Interviewer: The target is the ATP synthase epsilon chain from Rhodobacterales: MADMMQFDLVSPERKLASGQVRAVQIPGADGDLTAMPEHAATITTLRPGVLTSEGPEGETRFVVTGGFAEITPQGTSVLAERAFPADAEGRAALDVILQEMRSKAANNSGPDKDALDKAADDLERAIASIS

The starting minibinder is: NKKKNKKKKKLIKEIIKILKEMKKAVSDHKDVKHFTEQALEAAELLLKGEAKKEIGEIYFRVLKTLVKQKIKDKKERKEVLKMIKEAVKILKKI

This is the structural model for those sequences.
């Protein structure tokens, strides 16, 4: 039974993480899940939230705004719309994104506004978790 | 490096064209369409020199898996996978 798996976190412009991990906690749109070695293959969509990798040197946290996660027995690839380390620079960038989401929601109505408001609430909660 | 950079940009524009055609072809498959839009964004950033080839490789690998999973019609699936294969061949030249 494998102890570790490959983890990649990418956004369209860069790769934020690449390495061996024991687990990845993923904010799935249909519910949070933990990817581990030998996990059955699946693809899930992401909601705004905290993505946590658990490697040999401890836990590393990121905030993602959406995207997809591909989970396979050999590893997990998270393809985020936007992603940042959960630190001070990440918080600053995420605050700008949150304002953009709130502004977009304010310019919409009905189900589209509801979806944008929910995503913004999730992102705000994730940002609040950054120490 | 101007001549090499110009060839590289031409190849990336070919990939972008394929992704735009693919986006239209998969319009009835919401998740595939959405992921194709993300891949297209990555390709546009690659064209601007603001992203790396390796990101595109990951996007196409995952896109292939998603197409196999989500597109049930055999003929449609084969056509879309052919587009992905063509784009990957071009990406390898970069």
């Amino acid at each position: 039974m494998a102890d570790m798996m490959q983890f990649d976190l990418v956004s369209p412009e860069r790769k934020l993480a690449s390495g061996q991990v024991r687990a990845v906690q993923i904010p799935g749109a249909d519910g949070d899940l933990t990817a581990m070695p030998e996990h059955a293959a699946t693809i899930t969509t992401l909601r705004p939230g905290v993505l946590t990798s658990e490697g040999p040197e401890g836990e590393t946290r990121f905030v993602v705004t959406g995207g997809f996660a591909e989970i396979t027995p050999q590893g997990t690839s998270v393809l985020a719309e936007r992603a940042f380390p959960a630190d001070a620079e990440g918080r600053a960038a995420l605050d700008v994104i949150l304002q953009e989401m709130r502004s977009k929601a304010a310019n919409n109505s009905g189900p589209d506004k509801d979806a944008l408001d929910k995503a913004a609430d999730d992102l705000e909660r994730a940002i609040a978790s950054i120490s | 490096n101007k001549k090499k950079n110009k060839k590289k940009k031409k190849l990336i524009k070919e990939i972008i064209k394929i992704l735009k055609e693919m986006k239209k072809a998969v319009s009835d498959h919401k998740d595939v369409k959405h992921f194709t839009e993300q891949a297209l964004e990555a390709a546009e950033l690659l064209l601007k020199g603001e992203a790396k080839k390796e990101i595109g490789e990951i996007y196409f690998r995952v896109l292939k898996t998603l197409v196999k999973q989500k597109i049930k019609d055999k003929k449609e699936r084969k056509e879309v996978l052919k587009m992905i294969k063509e784009a990957v061949k071009i990406l390898k030249k970069i």

The structures and binding effects discussed here may be plausible, but all are computed, not measured.

Does Y59→A impair binding of this binder to the target?

Designer: Yes, predicted binding is impaired. In helix 3, Y59 lies against the target's S11, P12 and L79, whereas alanine only grazes L79. New contacts nearby apparently cannot make up for the missing ring. Tyrosine stays in the parent sequence, the best design so far.

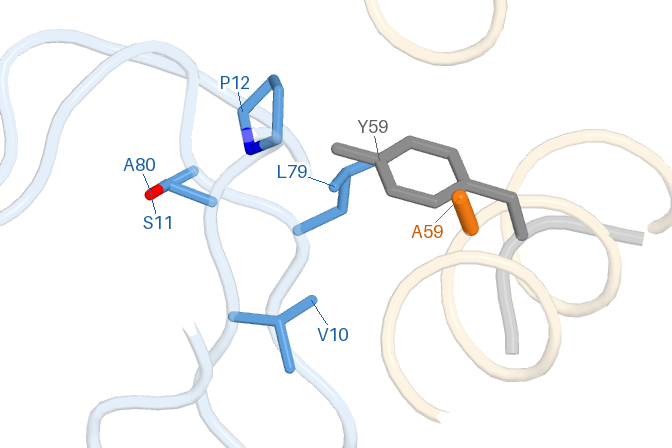
Y59→A near target S11, P12 and L79, with the old side chain gray, the new one orange and target residues blue. In every panel, a dashed line is a polar contact in that particular model; the description keeps to bonds found in a majority of the models.

Interviewer: Consider V62→I. Does it raise, lower or preserve binding?

Designer: It lowers predicted binding, so valine stays. Both side chains reach from helix 3 to the target's E70 and L79, so the contacts alone don't explain the loss. There may be too little room for the extra carbon.

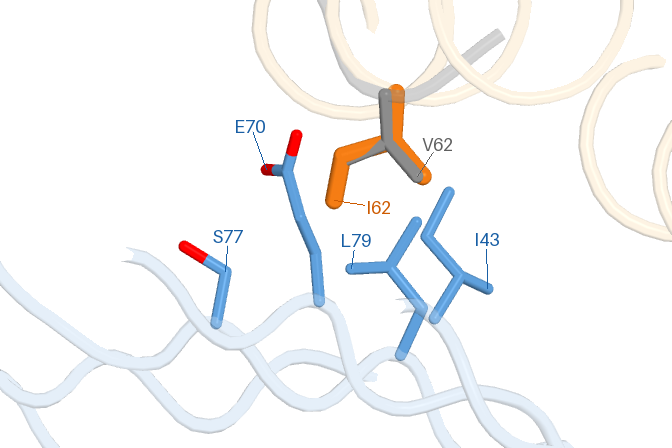
V62→I beside target I43, E70, S77 and L79.

Interviewer: True or false: E41→R would cost the binder some binding.

Designer: False; binding is expected to hold. Either residue rests against target P12 from helix 2, which suggests that charge matters little here. The parent sequence keeps E41.

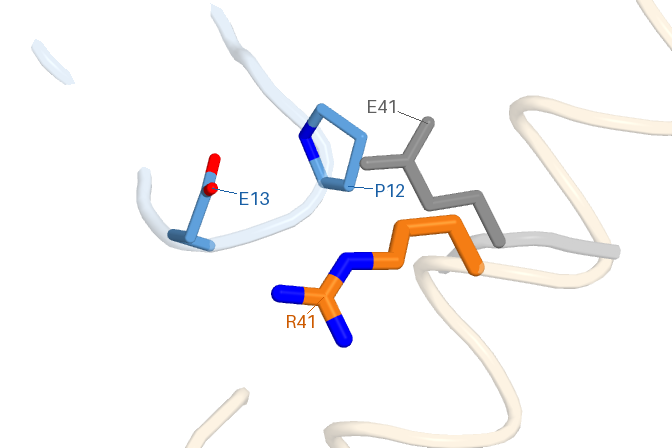
E41→R near target P12 and E13.

Interviewer: Were the binder to carry Q38→W, L45→V and I55→E, how would it fare?

Designer: Likely far worse than the parent sequence, so none is kept. In helix 2, W38 spreads over the target's G66, G67, F68 and E81 but gives up glutamine's hydrogen bond to the L79 backbone. Binder H34 also loses its hydrogen bond to target E81. V45 still meets target P12 and E13, while E55 in helix 3 gains a hydrogen bond to the backbone of target K15. No single change can be blamed.

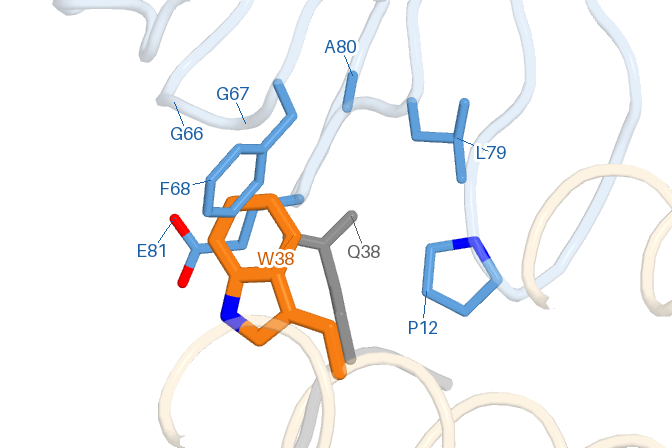
Q38→W among target G66, G67, F68, L79 and E81.

Interviewer: Do L45→W, E50→P and A51→G together impair binding?

Designer: No, they improve predicted binding, and this variant becomes the parent sequence. W45 meets the target's P12 and E13 as leucine does, while binder loop positions 50 and 51 let go of E13. A broad ring may cover the target's proline better, or proline and glycine may favor a useful loop shape, but these effects aren't separated.

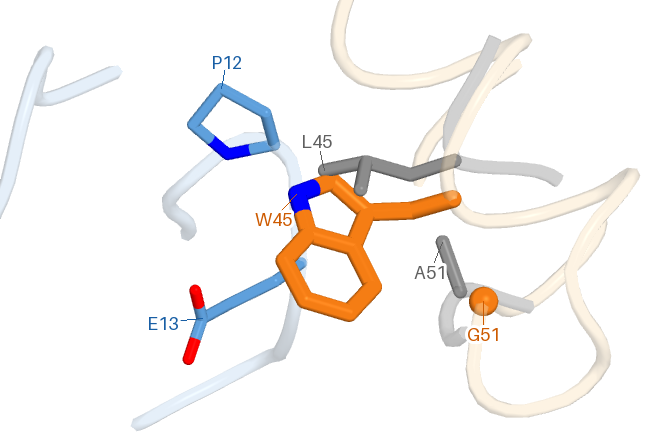
L45→W and A51→G beside target P12 and E13.

Interviewer: Take R61→Y. Is binding raised, lowered or preserved?

Designer: Sharply lowered in the prediction, so arginine stays. From helix 3, R61 forms a salt bridge with target E70 and a hydrogen bond to target S77. Tyrosine merely leans on E70, and binder E54 also loses its salt bridge to target K15. I infer that a neutral ring is a poor substitute for a flexible, positive side chain beside that glutamate.

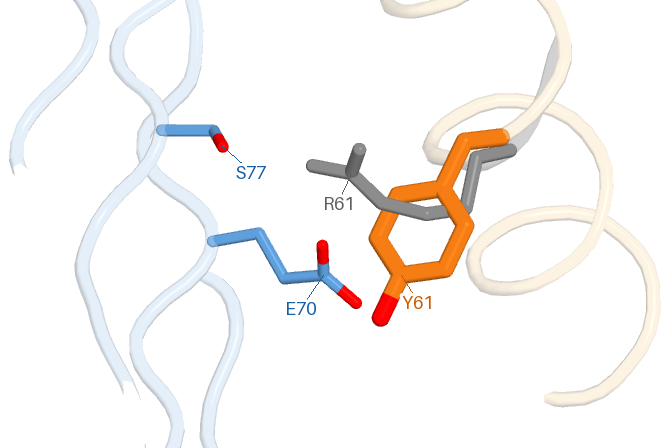
R61→Y with target E70 and S77.

Interviewer: True or false: D31→F would weaken binding.

Designer: False; modelled binding is retained. This helix 2 position keeps its contact with target F68 and adds T45, while binder Y59 slips away from target P12. The added hydrophobic surface brings no clear benefit, and D31 stays.

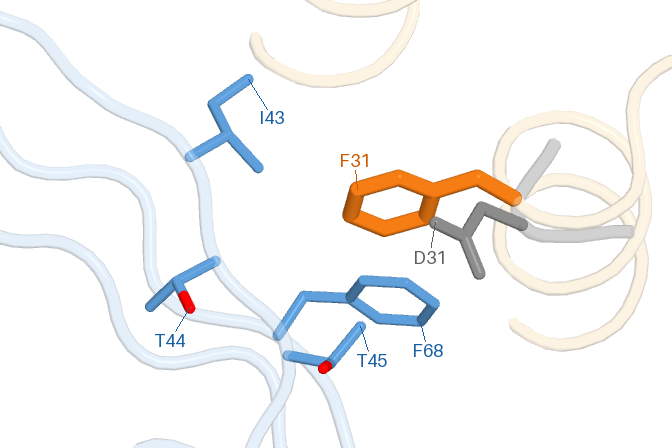
D31→F near target I43, T45 and F68.

Interviewer: If the binder carried Q38→M, how would it compare with the parent sequence?

Designer: It is predicted to bind better, and the change is carried forward. Glutamine touches target E81 and hydrogen-bonds to the L79 backbone. Methionine gives up that bond but settles across the target's G67, F68, L79, A80 and E81. A flexible, nonpolar chain seems to suit this patch. Breadth of contact may not be enough, since tryptophan also spreads widely here in a variant that fares much worse.

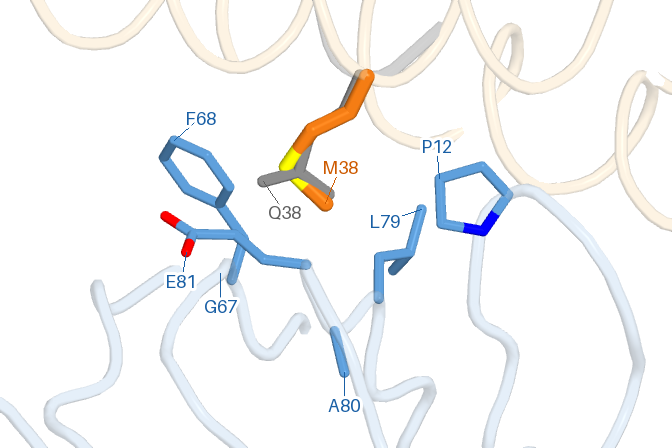
Q38→M among target G67, F68, L79, A80 and E81.

Interviewer: Does combining W45→Y, T65→S and Q69→A impair binding?

Designer: No, predicted binding is left intact. Y45 still covers the target's P12 and E13. In helix 3, S65 keeps the hydrogen bond to target E70, and position 69 only brushes target I43 either way. Conserving a ring at 45 and a hydroxyl at 65 may explain the tolerance. The parent sequence is unchanged.

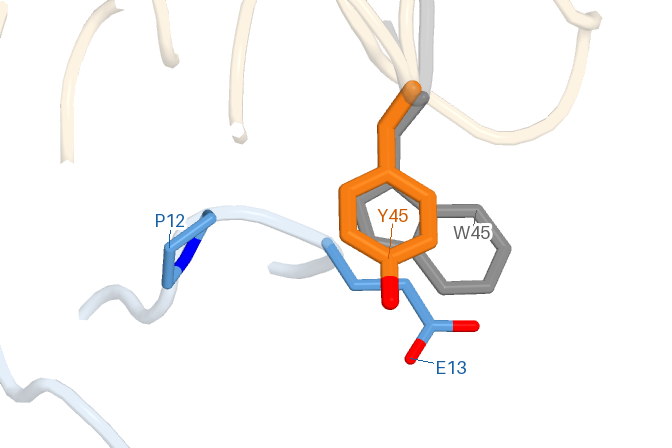
W45→Y beside target P12 and E13.

Interviewer: Consider V62→H. Does binding rise, fall or hold?

Designer: It is computed to fall, so V62 remains. Histidine keeps valine's contacts with target E70 and L79 and adds hydrogen bonds to E70 and S77. But binder R61 loses its salt bridge and hydrogen bond to those same residues. The larger side chain appears to take over its neighbor's partners, at a net cost.

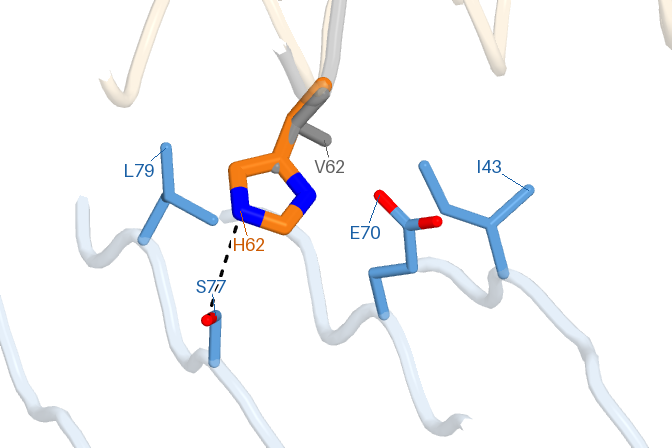
V62→H beside target E70, S77 and L79.

Interviewer: True or false: F35→L would cost some binding.

Designer: False; it gains predicted binding and joins the parent sequence. In helix 2, F35 touches the target's F68 and L79, while leucine touches only F68. Meanwhile, binder I58 picks up target V10. The smaller hydrophobic residue may let the helices settle better, though the contacts don't establish that.

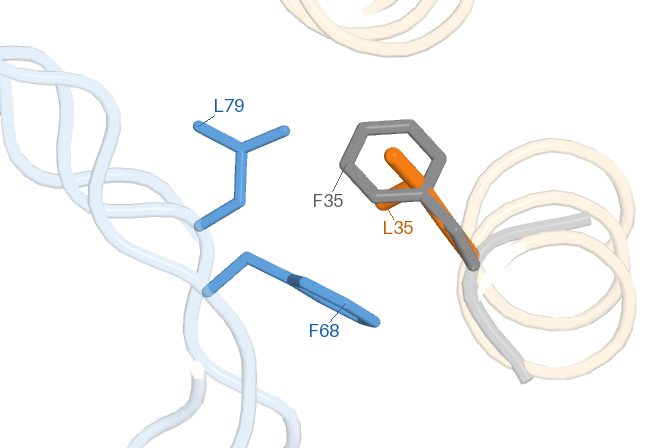
F35→L with target F68 and L79.

Interviewer: Were it to carry K4→L, I55→V and R61→K, how would the binder fare?

Designer: Likely on par with the parent sequence, which stays as it is. Position 4, in helix 1, makes no lasting contact with the target before or after. V55 keeps the target's V10 and R14 and adds P12 and K15. K61 reproduces arginine's salt bridge to target E70 and hydrogen bond to S77, supporting the idea that a long, positive side chain is what counts.

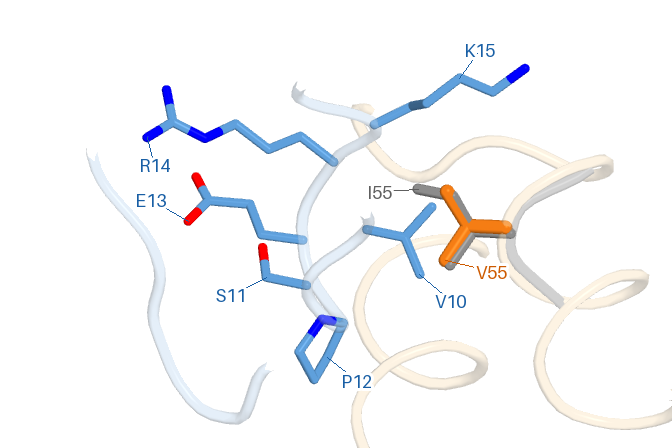
I55→V near target V10, P12, R14 and K15.

Interviewer: Does I58→L impair binding?

Designer: No, it is expected to leave binding intact. This helix 3 position stays against the target's V10 and L79 and trades D8 for S77. Either isomer seems able to cover those hydrophobic strand residues, and I58 is kept.

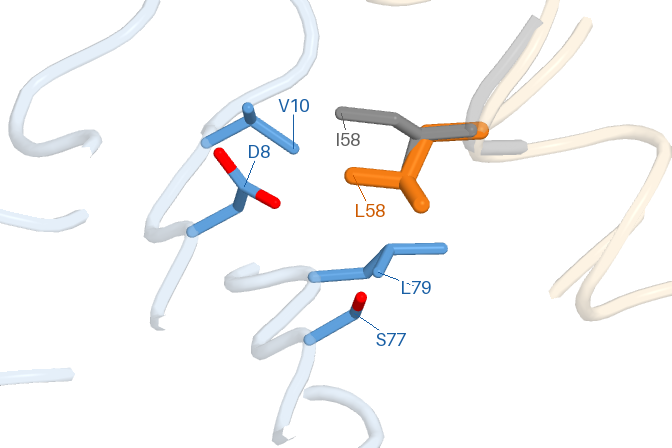
I58→L among target D8, V10, S77 and L79.

Interviewer: Consider D31→E, E54→H and V62→W together. Do they raise, lower or preserve binding?

Designer: They lower predicted binding greatly, and none is kept. Position 31 shifts from target F68 to T45, and position 54 in helix 3 loses its faint contact with target K15. W62 adds the target's F68, A69 and S77, yet binder I58 loses target D8 and V10, and binder H34 no longer rests against target E81. Tryptophan may wedge the surfaces apart, consistent with the other enlargements at 62, but this variant doesn't isolate it.

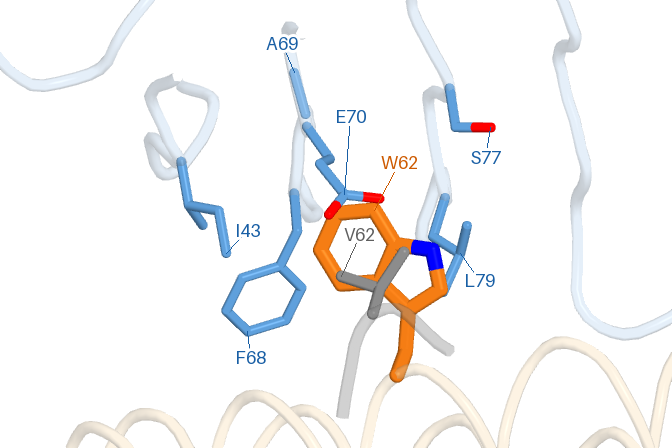
V62→W among target F68, A69, E70, S77 and L79.

Interviewer: True or false: W45→H would sacrifice some binding.

Designer: False; computed binding is retained. Histidine lies against target P12 and E13, as tryptophan and tyrosine do, so a smaller ring appears sufficient. W45 stays.

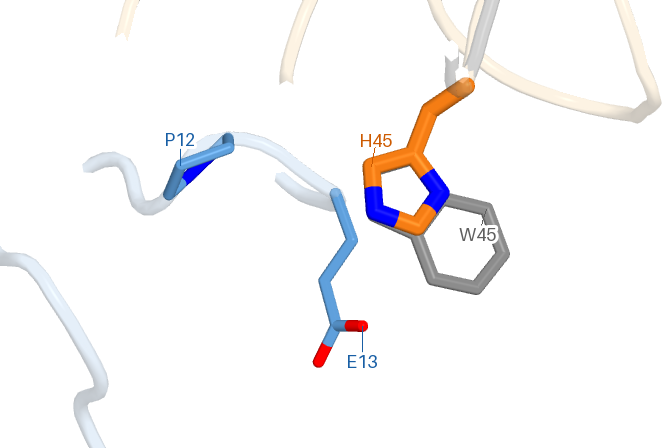
W45→H beside target P12 and E13.

Interviewer: How would a binder carrying G51→I fare?

Designer: Probably about as well as the parent sequence. The loop glycine only skims target E13, and isoleucine finds no stable partner. Glycine is kept, although its flexibility doesn't seem essential.

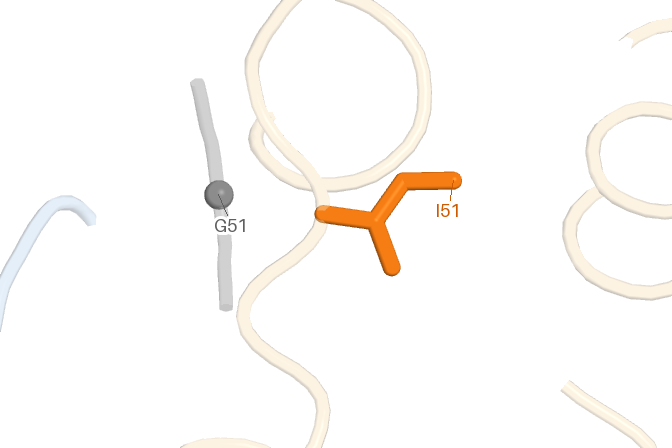
G51→I, with the old binder laid onto the new pose and no target residue close enough to draw.

Interviewer: Does G51→R impair binding?

Designer: No, predicted binding is about the same, so G51 stays. Arginine turns a glancing contact with target E13 into a salt bridge. Perhaps the cost of ordering a long side chain and stripping away its water offsets the attraction.

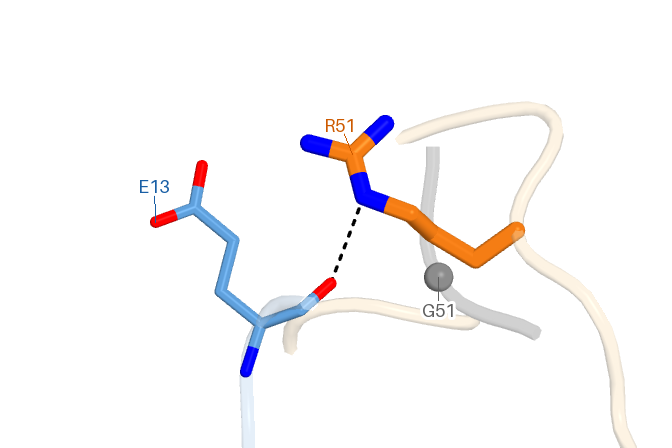
G51→R with target E13.

Interviewer: Take H34→R. Does it raise, lower or preserve binding?

Designer: It preserves modelled binding. This helix 2 position still leans on target F68, and its hydrogen bond to target E81 becomes a salt bridge. Either polar link seems adequate, and H34 is kept.

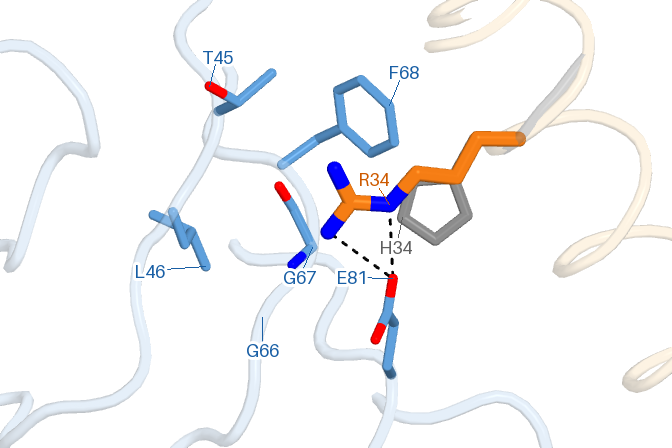
H34→R near target G67, F68 and E81.

Interviewer: Which design comes out best overall?

Designer: The one carrying F35→L, Q38→M, L45→W, E50→P and A51→G. It is predicted to bind far better than the start, with a confidently modelled interface.

Its sequence is: NKKKNKKKKKLIKEIIKILKEMKKAVSDHKDVKHLTEMALEAAEWLLKGPGKKEIGEIYFRVLKTLVKQKIKDKKERKEVLKMIKEAVKILKKI

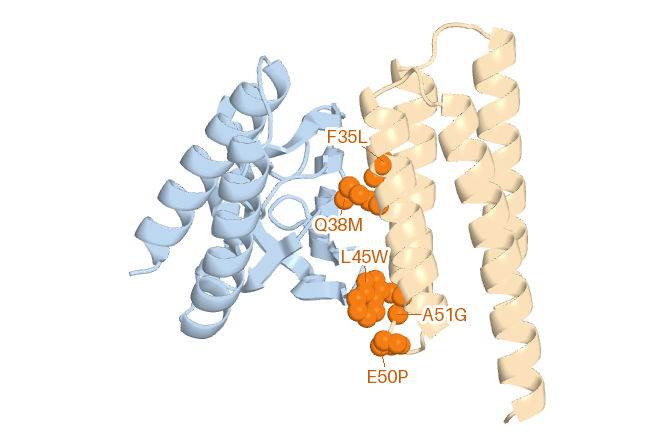
The whole final complex, with the target pale blue, the binder pale orange and side chains that differ from the start as orange spheres.

Interviewer: What does this target want from a binder?

Designer: The predictions favor helices 2 and 3 covering the target's V10, P12, F68 and L79 with well-fitted, largely nonpolar side chains. On the binder, that means leucine at 35, methionine at 38, isoleucine or leucine at 58, tyrosine at 59 and a compact valine at 62. Tryptophan, tyrosine and histidine all appear to serve at 45.

They also favor arginine or lysine at 61, facing target E70 and S77. The best design keeps a hydroxyl at 65 for target E70 and a hydrogen-bond donor at 34 for target E81, though neither is shown to be essential. Binder positions 31, 41 and 51 look tolerant.

The predictions argue against trimming Y59 to alanine, swapping the positive charge at 61 for a neutral ring, or enlarging V62. Extra contacts alone don't promise better predicted binding, especially when they displace those a neighbor already makes.